# Nanobody swaps against an Acinetobacter DUF2147 protein

The site on this DUF2147 domain-containing protein from Acinetobacter mixes aromatic and aliphatic side chains with hydroxyls, amides and exposed backbone. A binder has to cover the greasy parts without stripping water from polar groups that it cannot then pair with.

Target sequence: MKFIILALFFFSTWASAKEINSIPNEYIGLWGDSVRTCKTKEPNGDFMLLVNVTPKLIEGSYAESSFTFKPIFIEADWMHNKALPTAGWYAPYYDEDGDQQQKPVLMNVTLFKERNGLYILPLASTKLVKC

Starting nanobody (VHH): QVQLQESGGGLVQAGGSLRLSCAASGSSIKNVHVDWDRQAPGKQRELVATITDKDLKLYADSVKGRFTISRDNAKNTVYLQMNSLKPEDTAVYYCNATEQVRPFQFEQYWGQGTQVTVSS

Every structure and every verdict on binding here comes from computation, not measurement. Numbering runs sequentially along each chain, without an antibody scheme.

In the starting model, the binder's CDR3 lays Phe104 against target Tyr62, Ser65 and Phe67, and Phe106 against target Tyr90, Met107, Pro122 and Leu123. His33 in CDR1 also meets target Pro122, while Leu56 and Leu58 in CDR2 cover target Phe112. Each trial applies its swaps to the running best, initially this design.

## Trial 1: Arg102Thr/Pro103Val

Arg102Thr/Pro103Val is predicted to stabilize the complex and becomes the running best. In CDR3, Arg102 rests on target Tyr94, whereas Thr102 has no lasting partner. Pro103 only grazes target Ser65 and Tyr94, but Val103 settles against target Tyr62. The nanobody shifts, and its framework Leu47 gains a backbone hydrogen bond to target Glu75. New nonpolar contact or a freer backbone may explain the gain, though neither swap is tested alone.

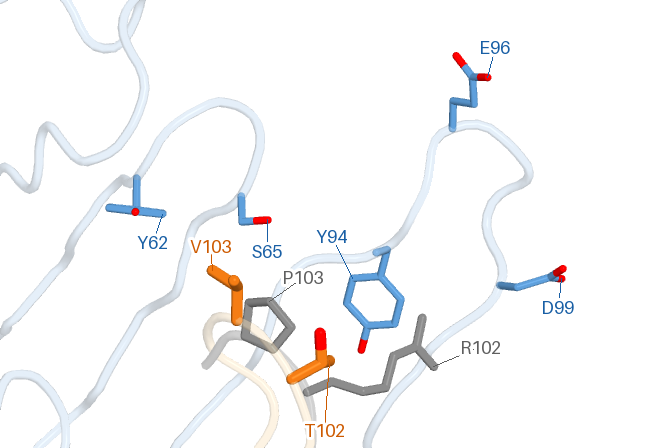
Arg102Thr/Pro103Val, with old side chains in gray, new ones in orange, and target residues including Tyr62, Ser65 and Tyr94 in blue. Here and below, any dashes link polar atoms that lie close in one sampled model; the text counts only contacts that most of the models share.

## Trial 2: Thr52Asn/Leu58Asp/Phe106Trp/Glu107Ile

By the score, Thr52Asn/Leu58Asp/Phe106Trp/Glu107Ile is far inferior. In the running best, Thr52 meets target Leu121, Leu58 covers target Trp78, Met79 and Phe112, Phe106 lies on target Tyr90 and Leu123, and Glu107 skims target Gln102. The variant cannot be placed reliably, so a penalty for putting aspartate on a greasy patch is only a plausible guess.

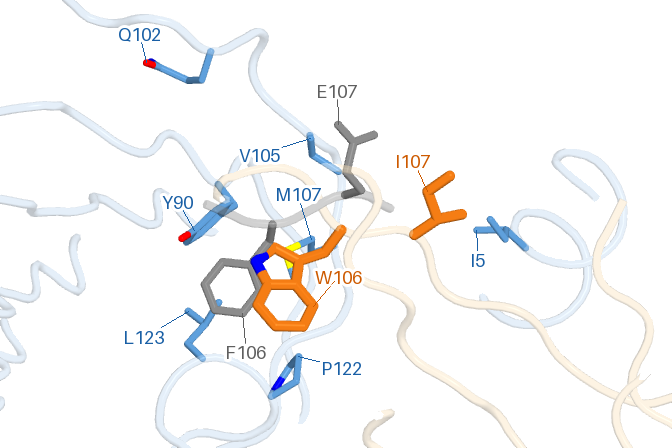
Phe106Trp/Glu107Ile beside target Tyr90, Gln102 and Leu123.

## Trial 3: His33Asn/Gln105Lys

His33Asn/Gln105Lys is predicted to diminish binding sharply. It removes the binder's imidazole ring from target Leu121 and Pro122, and puts a charge where neutral Gln105 lies against target Gln101. No dependable model emerges to show which change matters more.

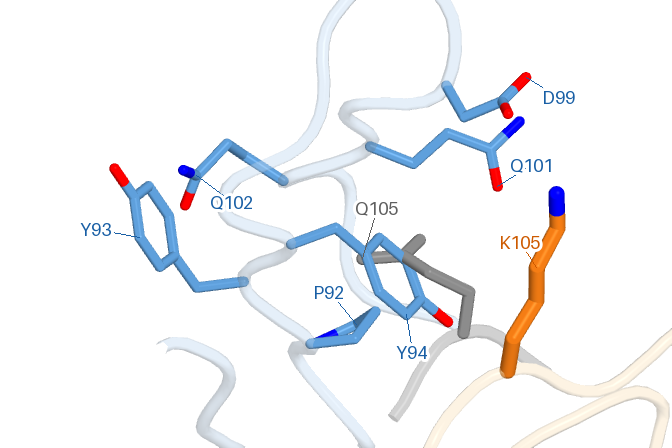
Gln105Lys near target Pro92, Tyr94 and Gln101.

## Trial 4: Asp35Asn/Tyr59Ile/Gln105Asp/Phe106Tyr

Strong destabilization is predicted for Asp35Asn/Tyr59Ile/Gln105Asp/Phe106Tyr. Beforehand, Asp35 in CDR1 hydrogen-bonds to target Asn108, Tyr59 brushes target Trp78 and Met79, and the two CDR3 residues engage target Gln101, Tyr90 and Leu123. The new arrangement is too uncertain to show what becomes of these contacts.

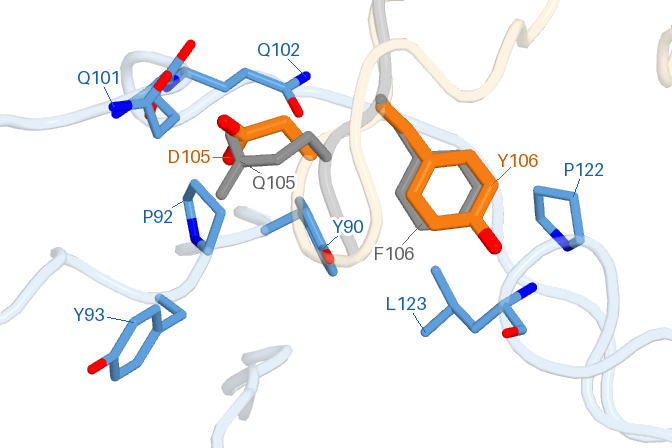
Gln105Asp/Phe106Tyr laid onto the earlier design's pose, with target Tyr90, Gln101 and Leu123.

## Trial 5: His33Asn/Leu58Lys

His33Asn/Leu58Lys scores as greatly inferior to the running best. The binder again loses its ring beside target Leu121 and Pro122, and a charged side chain replaces the leucine on target Trp78, Met79 and Phe112. Both swaps probably suit these nonpolar surfaces poorly, but there is no trustworthy pose to check.

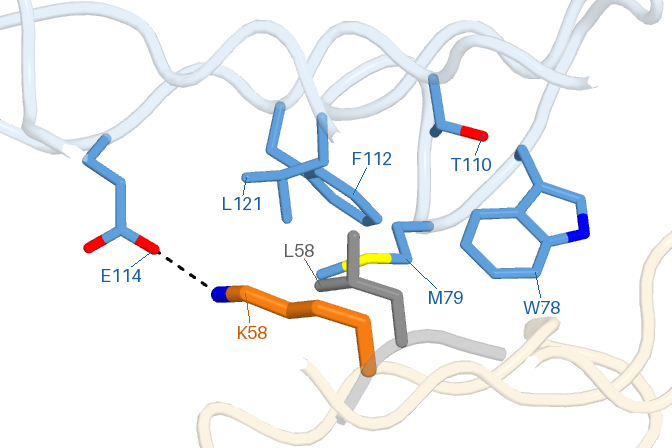
Leu58Lys among target Trp78, Met79 and Phe112.

## Trial 6: Leu58Pro/Tyr59Glu/Asn96His/Phe106Leu

Leu58Pro/Tyr59Glu/Asn96His/Phe106Leu is predicted to destabilize the complex severely. Pro58 keeps target Phe112 but leaves Trp78 and Met79. Leu106 reaches target Tyr90 and Met107, giving up Leu123 and the backbone bond to Gln102. His96, like the asparagine, hardly reaches target Asn108, and binder Asp35 loses its bond there. New hydrogen bonds to target Asn81, one from the Glu59 backbone, apparently do not compensate.

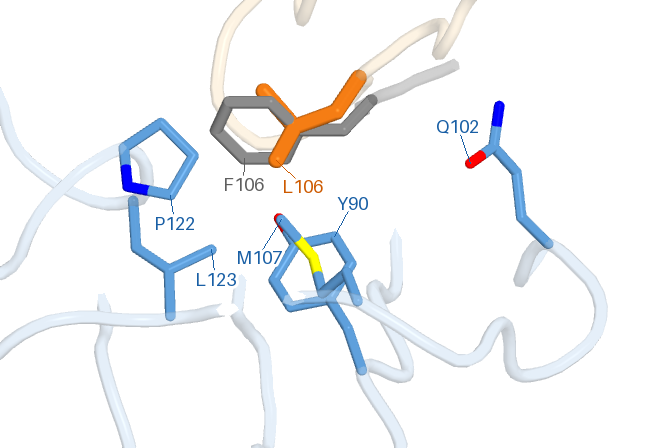
Phe106Leu with target Tyr90, Met107 and Leu123.

## Trial 7: Thr52Ser/Asp55Gly/Gln100Lys/Phe104Thr

Thr52Ser/Asp55Gly/Gln100Lys/Phe104Thr is predicted to boost binding, and all four swaps join the running best. Ser52 keeps the contact with target Leu121, position 55 still has no steady partner, and Lys100 just reaches target Pro122. Phe104 spreads over target Leu49, Tyr62, Phe67 and their neighbours, while Thr104 retains only Ser65 and the backbone hydrogen bond to Tyr90. The large ring thus seems dispensable, although the contacts do not clearly explain the gain.

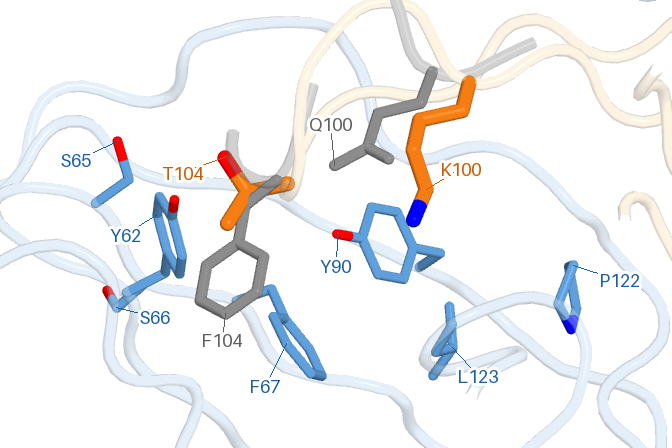
Gln100Lys/Phe104Thr near target Tyr62, Ser65, Tyr90 and Pro122.

## Trial 8: Leu58Glu/Val103Trp

Against the new running best, Leu58Glu/Val103Trp is far inferior by the score. Trp103 adds target Phe47 to the Tyr62 contact. Glu58 still lies on target Phe112, but binder Leu56 loses that ring. A carboxylate beside an aromatic face may be costly, and so may the added bulk in CDR3.

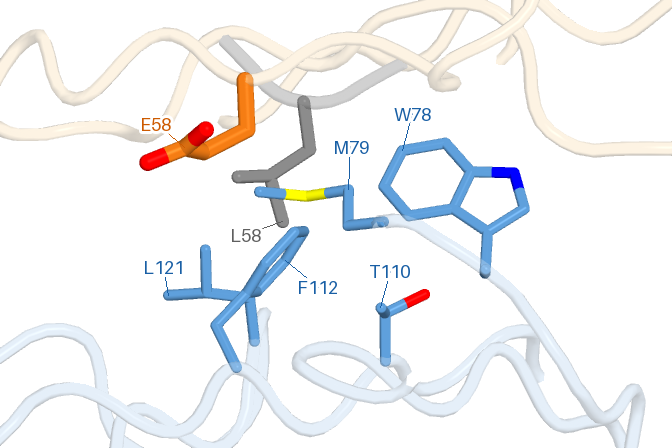
Leu58Glu beside target Trp78, Met79 and Phe112.

## Trial 9: Leu58Gly/Tyr59Arg/Val103Phe/Phe106His

Predicted binding diminishes steeply with Leu58Gly/Tyr59Arg/Val103Phe/Phe106His. Gly58 has no side chain to cover target Phe112, and Arg59 stays marginal near target Trp78. Phe103 reaches target Phe47 as well as Tyr62. His106 hydrogen-bonds to target Tyr90 and the Pro122 backbone but abandons Met107. The pose moves, and lost nonpolar cover may outweigh the added bonds.

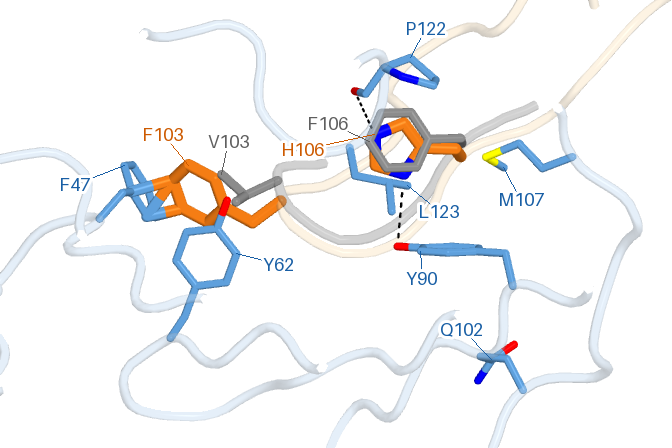
Val103Phe/Phe106His with target Phe47, Tyr62, Tyr90 and Pro122.

## Trial 10: Asp35Leu/Tyr59Phe

Asp35Leu/Tyr59Phe is predicted to destabilize the complex greatly. Leu35 touches target Asn108 but cannot replace the aspartate's hydrogen bond, and binder Asp37 loses its own bond to that amide as the nanobody shifts. Phe59 remains as peripheral as the tyrosine, which makes the broken polar pairing the likelier cause.

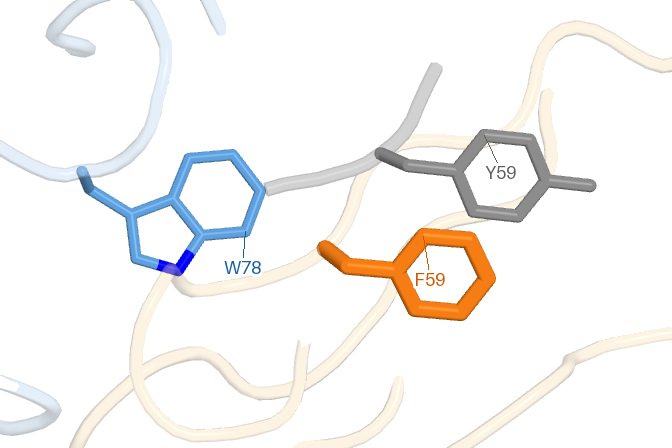
Tyr59Phe next to target Trp78.

## Trial 11: Asp35Glu/Asp53Asn/Val103Thr/Thr104Ile

The score rates Asp35Glu/Asp53Asn/Val103Thr/Thr104Ile as much inferior. The original aspartates hydrogen-bond to target Asn108 and Ser125, while Val103 and Thr104 sit on target Tyr62 and Ser65. Even modest changes of length and polarity may upset these matches, but the variant has no credible placement to inspect.

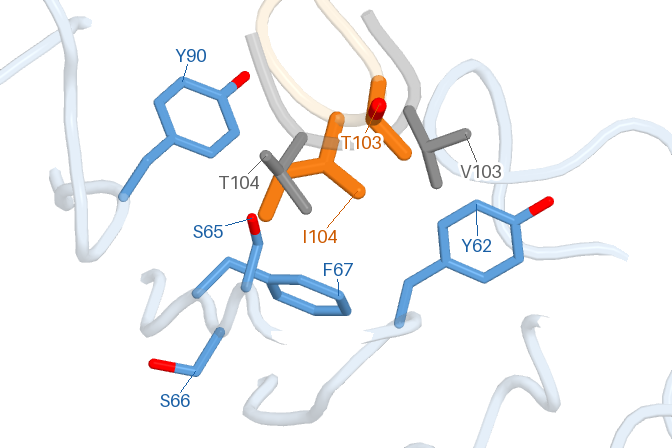
Val103Thr/Thr104Ile near target Tyr62, Ser65 and Tyr90.

## Trial 12: His33Val/Asp53Tyr/Gln105His/Phe106Asn

His33Val/Asp53Tyr/Gln105His/Phe106Asn is predicted to diminish binding heavily. Binder His33, Asp53 and Phe106 all grip the target stretch from Leu121 to Ser125, and Gln105 leans on target Pro92 and Gln101. Disturbing so much of one region could explain the loss, though the new geometry is unresolved.

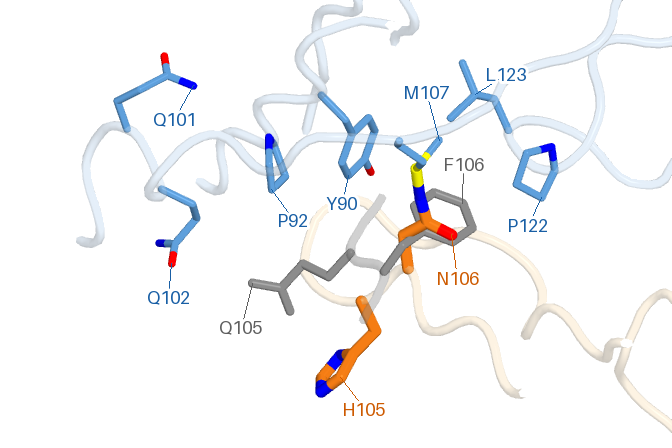
Gln105His/Phe106Asn with target Tyr90, Pro92, Gln101 and Leu123.

## Trial 13: His33Asn/Thr104Phe

His33Asn/Thr104Phe comes out inferior by the score. Phe104 recovers its broad contact around target Tyr62 and Phe67. However, Asn33 holds only target Pro122, losing Leu121, and binder Phe106 loses its backbone bond to target Gln102. Covering more surface at one spot does not guarantee a better prediction.

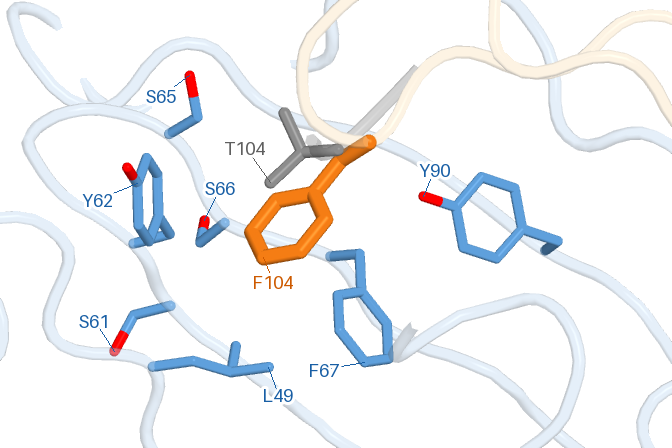
Thr104Phe among target Leu49, Tyr62, Ser65 and Phe67.

## Trial 14: Leu58Met/Gln108Met

Leu58Met/Gln108Met brings a large predicted destabilization. Met58 extends beyond target Phe112 to Thr110 and Leu121, while binder Met108 touches target Met107 as the glutamine does. The nanobody repositions, and its Leu47 loses the backbone bond to target Glu75. Other hydrogen bonds form, so the contacts leave the size of the loss unexplained.

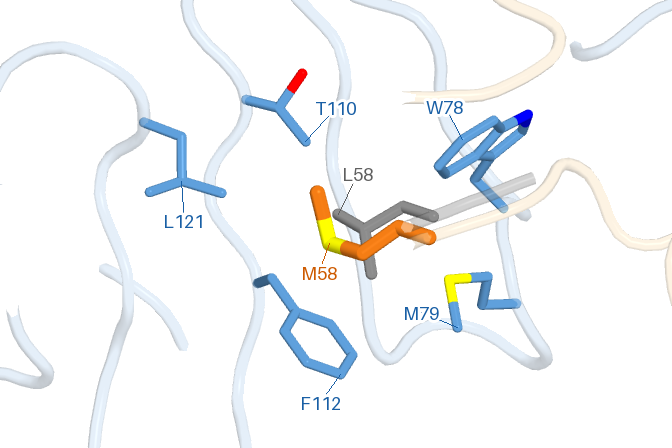
Leu58Met beside target Thr110, Phe112 and Leu121.

## Trial 15: His33Glu/Asn96Asp/Thr98Ile/Tyr109Gln

With His33Glu/Asn96Asp/Thr98Ile/Tyr109Gln, binding is predicted to diminish drastically. Binder His33 and Thr98 both rest on target Pro122, whereas Asn96 and Tyr109 only skim target Asn108 and Lys2. Charge or crowding near the proline could be responsible, but no reliable structure supports either idea.

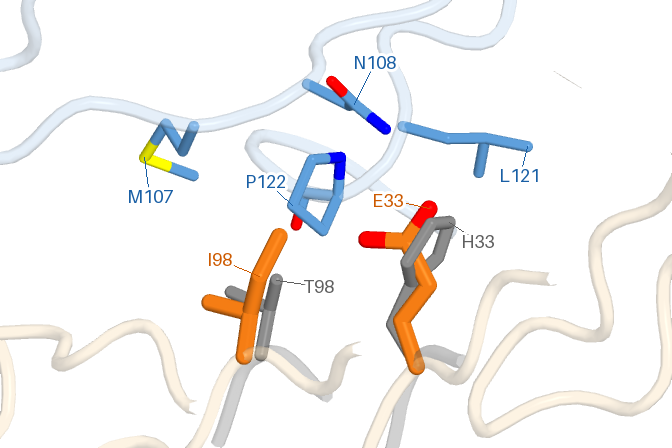
His33Glu/Thr98Ile laid onto the earlier design's pose, with target Asn108, Leu121 and Pro122.

## Trial 16: Asp53Lys/Phe106Tyr

Asp53Lys/Phe106Tyr scores as inferior to the running best. In a shifted pose, Tyr106 keeps most of the phenylalanine's contacts and adds hydrogen bonds to the backbone of target Pro122 and Leu123. Lys53 loses the aspartate's bond to target Ser125 and finds no steady replacement. That loss may dominate, and the tyrosine's own effect remains unknown.

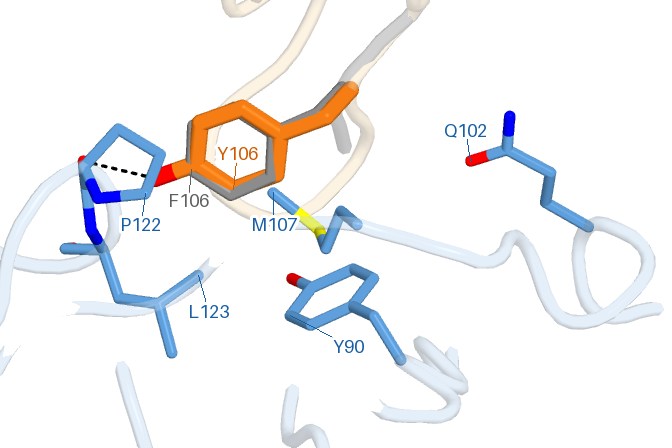
Phe106Tyr with target Tyr90, Pro122 and Leu123.

## Trial 17: His33Val/Leu58Ile/Val103Trp/Thr104Phe

His33Val/Leu58Ile/Val103Trp/Thr104Phe is predicted to destabilize the complex strongly. Val33 keeps target Pro122 but misses Leu121, and Ile58 touches target Trp78 along with Phe112. Trp103 stays on target Tyr62, while Phe104 spreads over the surrounding surface. Adjacent large rings may strain CDR3, though the contacts do not establish this.

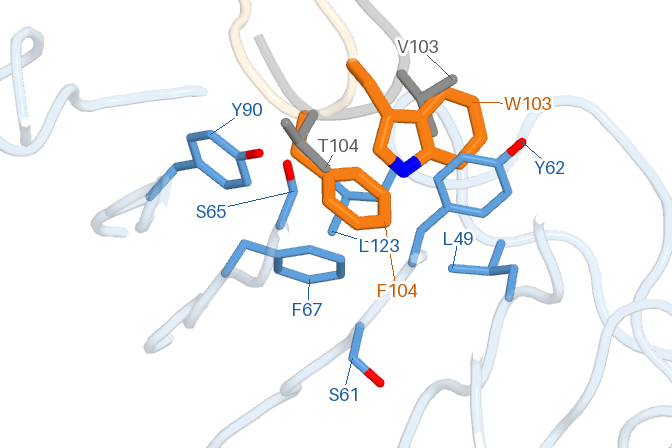
Val103Trp/Thr104Phe near target Leu49, Tyr62 and Phe67.

## The resulting design

The overall best comes from trial 7 and carries Thr52Ser/Asp55Gly/Gln100Lys/Arg102Thr/Pro103Val/Phe104Thr. It is far superior to the start by the score, and its interface is modelled with confidence.

Final sequence: QVQLQESGGGLVQAGGSLRLSCAASGSSIKNVHVDWDRQAPGKQRELVATISDKGLKLYADSVKGRFTISRDNAKNTVYLQMNSLKPEDTAVYYCNATEKVTVTQFEQYWGQGTQVTVSS

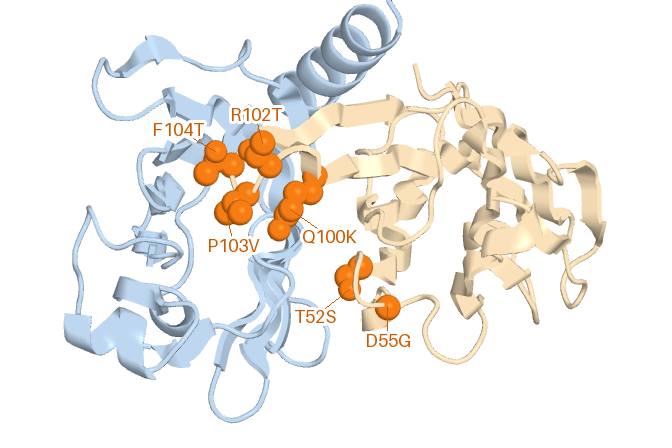
The whole final complex, with the target pale blue, the binder pale orange and side chains that differ from the start as orange spheres.

## What this target wants

Because swaps always come in groups, preferences at single positions are inferences. The predictions favor rings around target Pro122: binder His33, which also reaches target Leu121, and Phe106, which also covers target Tyr90, Met107 and Leu123. They favor leucine at binder position 58, against target Phe112. Every variant replacing it fares far worse, even with isoleucine or methionine, so shape probably matters alongside hydrophobicity.

The favored polar partners are short carboxylates, with binder Asp35 and Asp37 on target Asn108, and Asp53 on target Ser125. In CDR3, compact Val103 and Thr104 suffice against target Tyr62 and Ser65, while the loop's backbone bonds to target Tyr90 and Gln102.

The predictions argue against charge at binder positions 33 and 58, large aromatics at 103, and giving up the aspartates' hydrogen bonds in exchange for more contact elsewhere.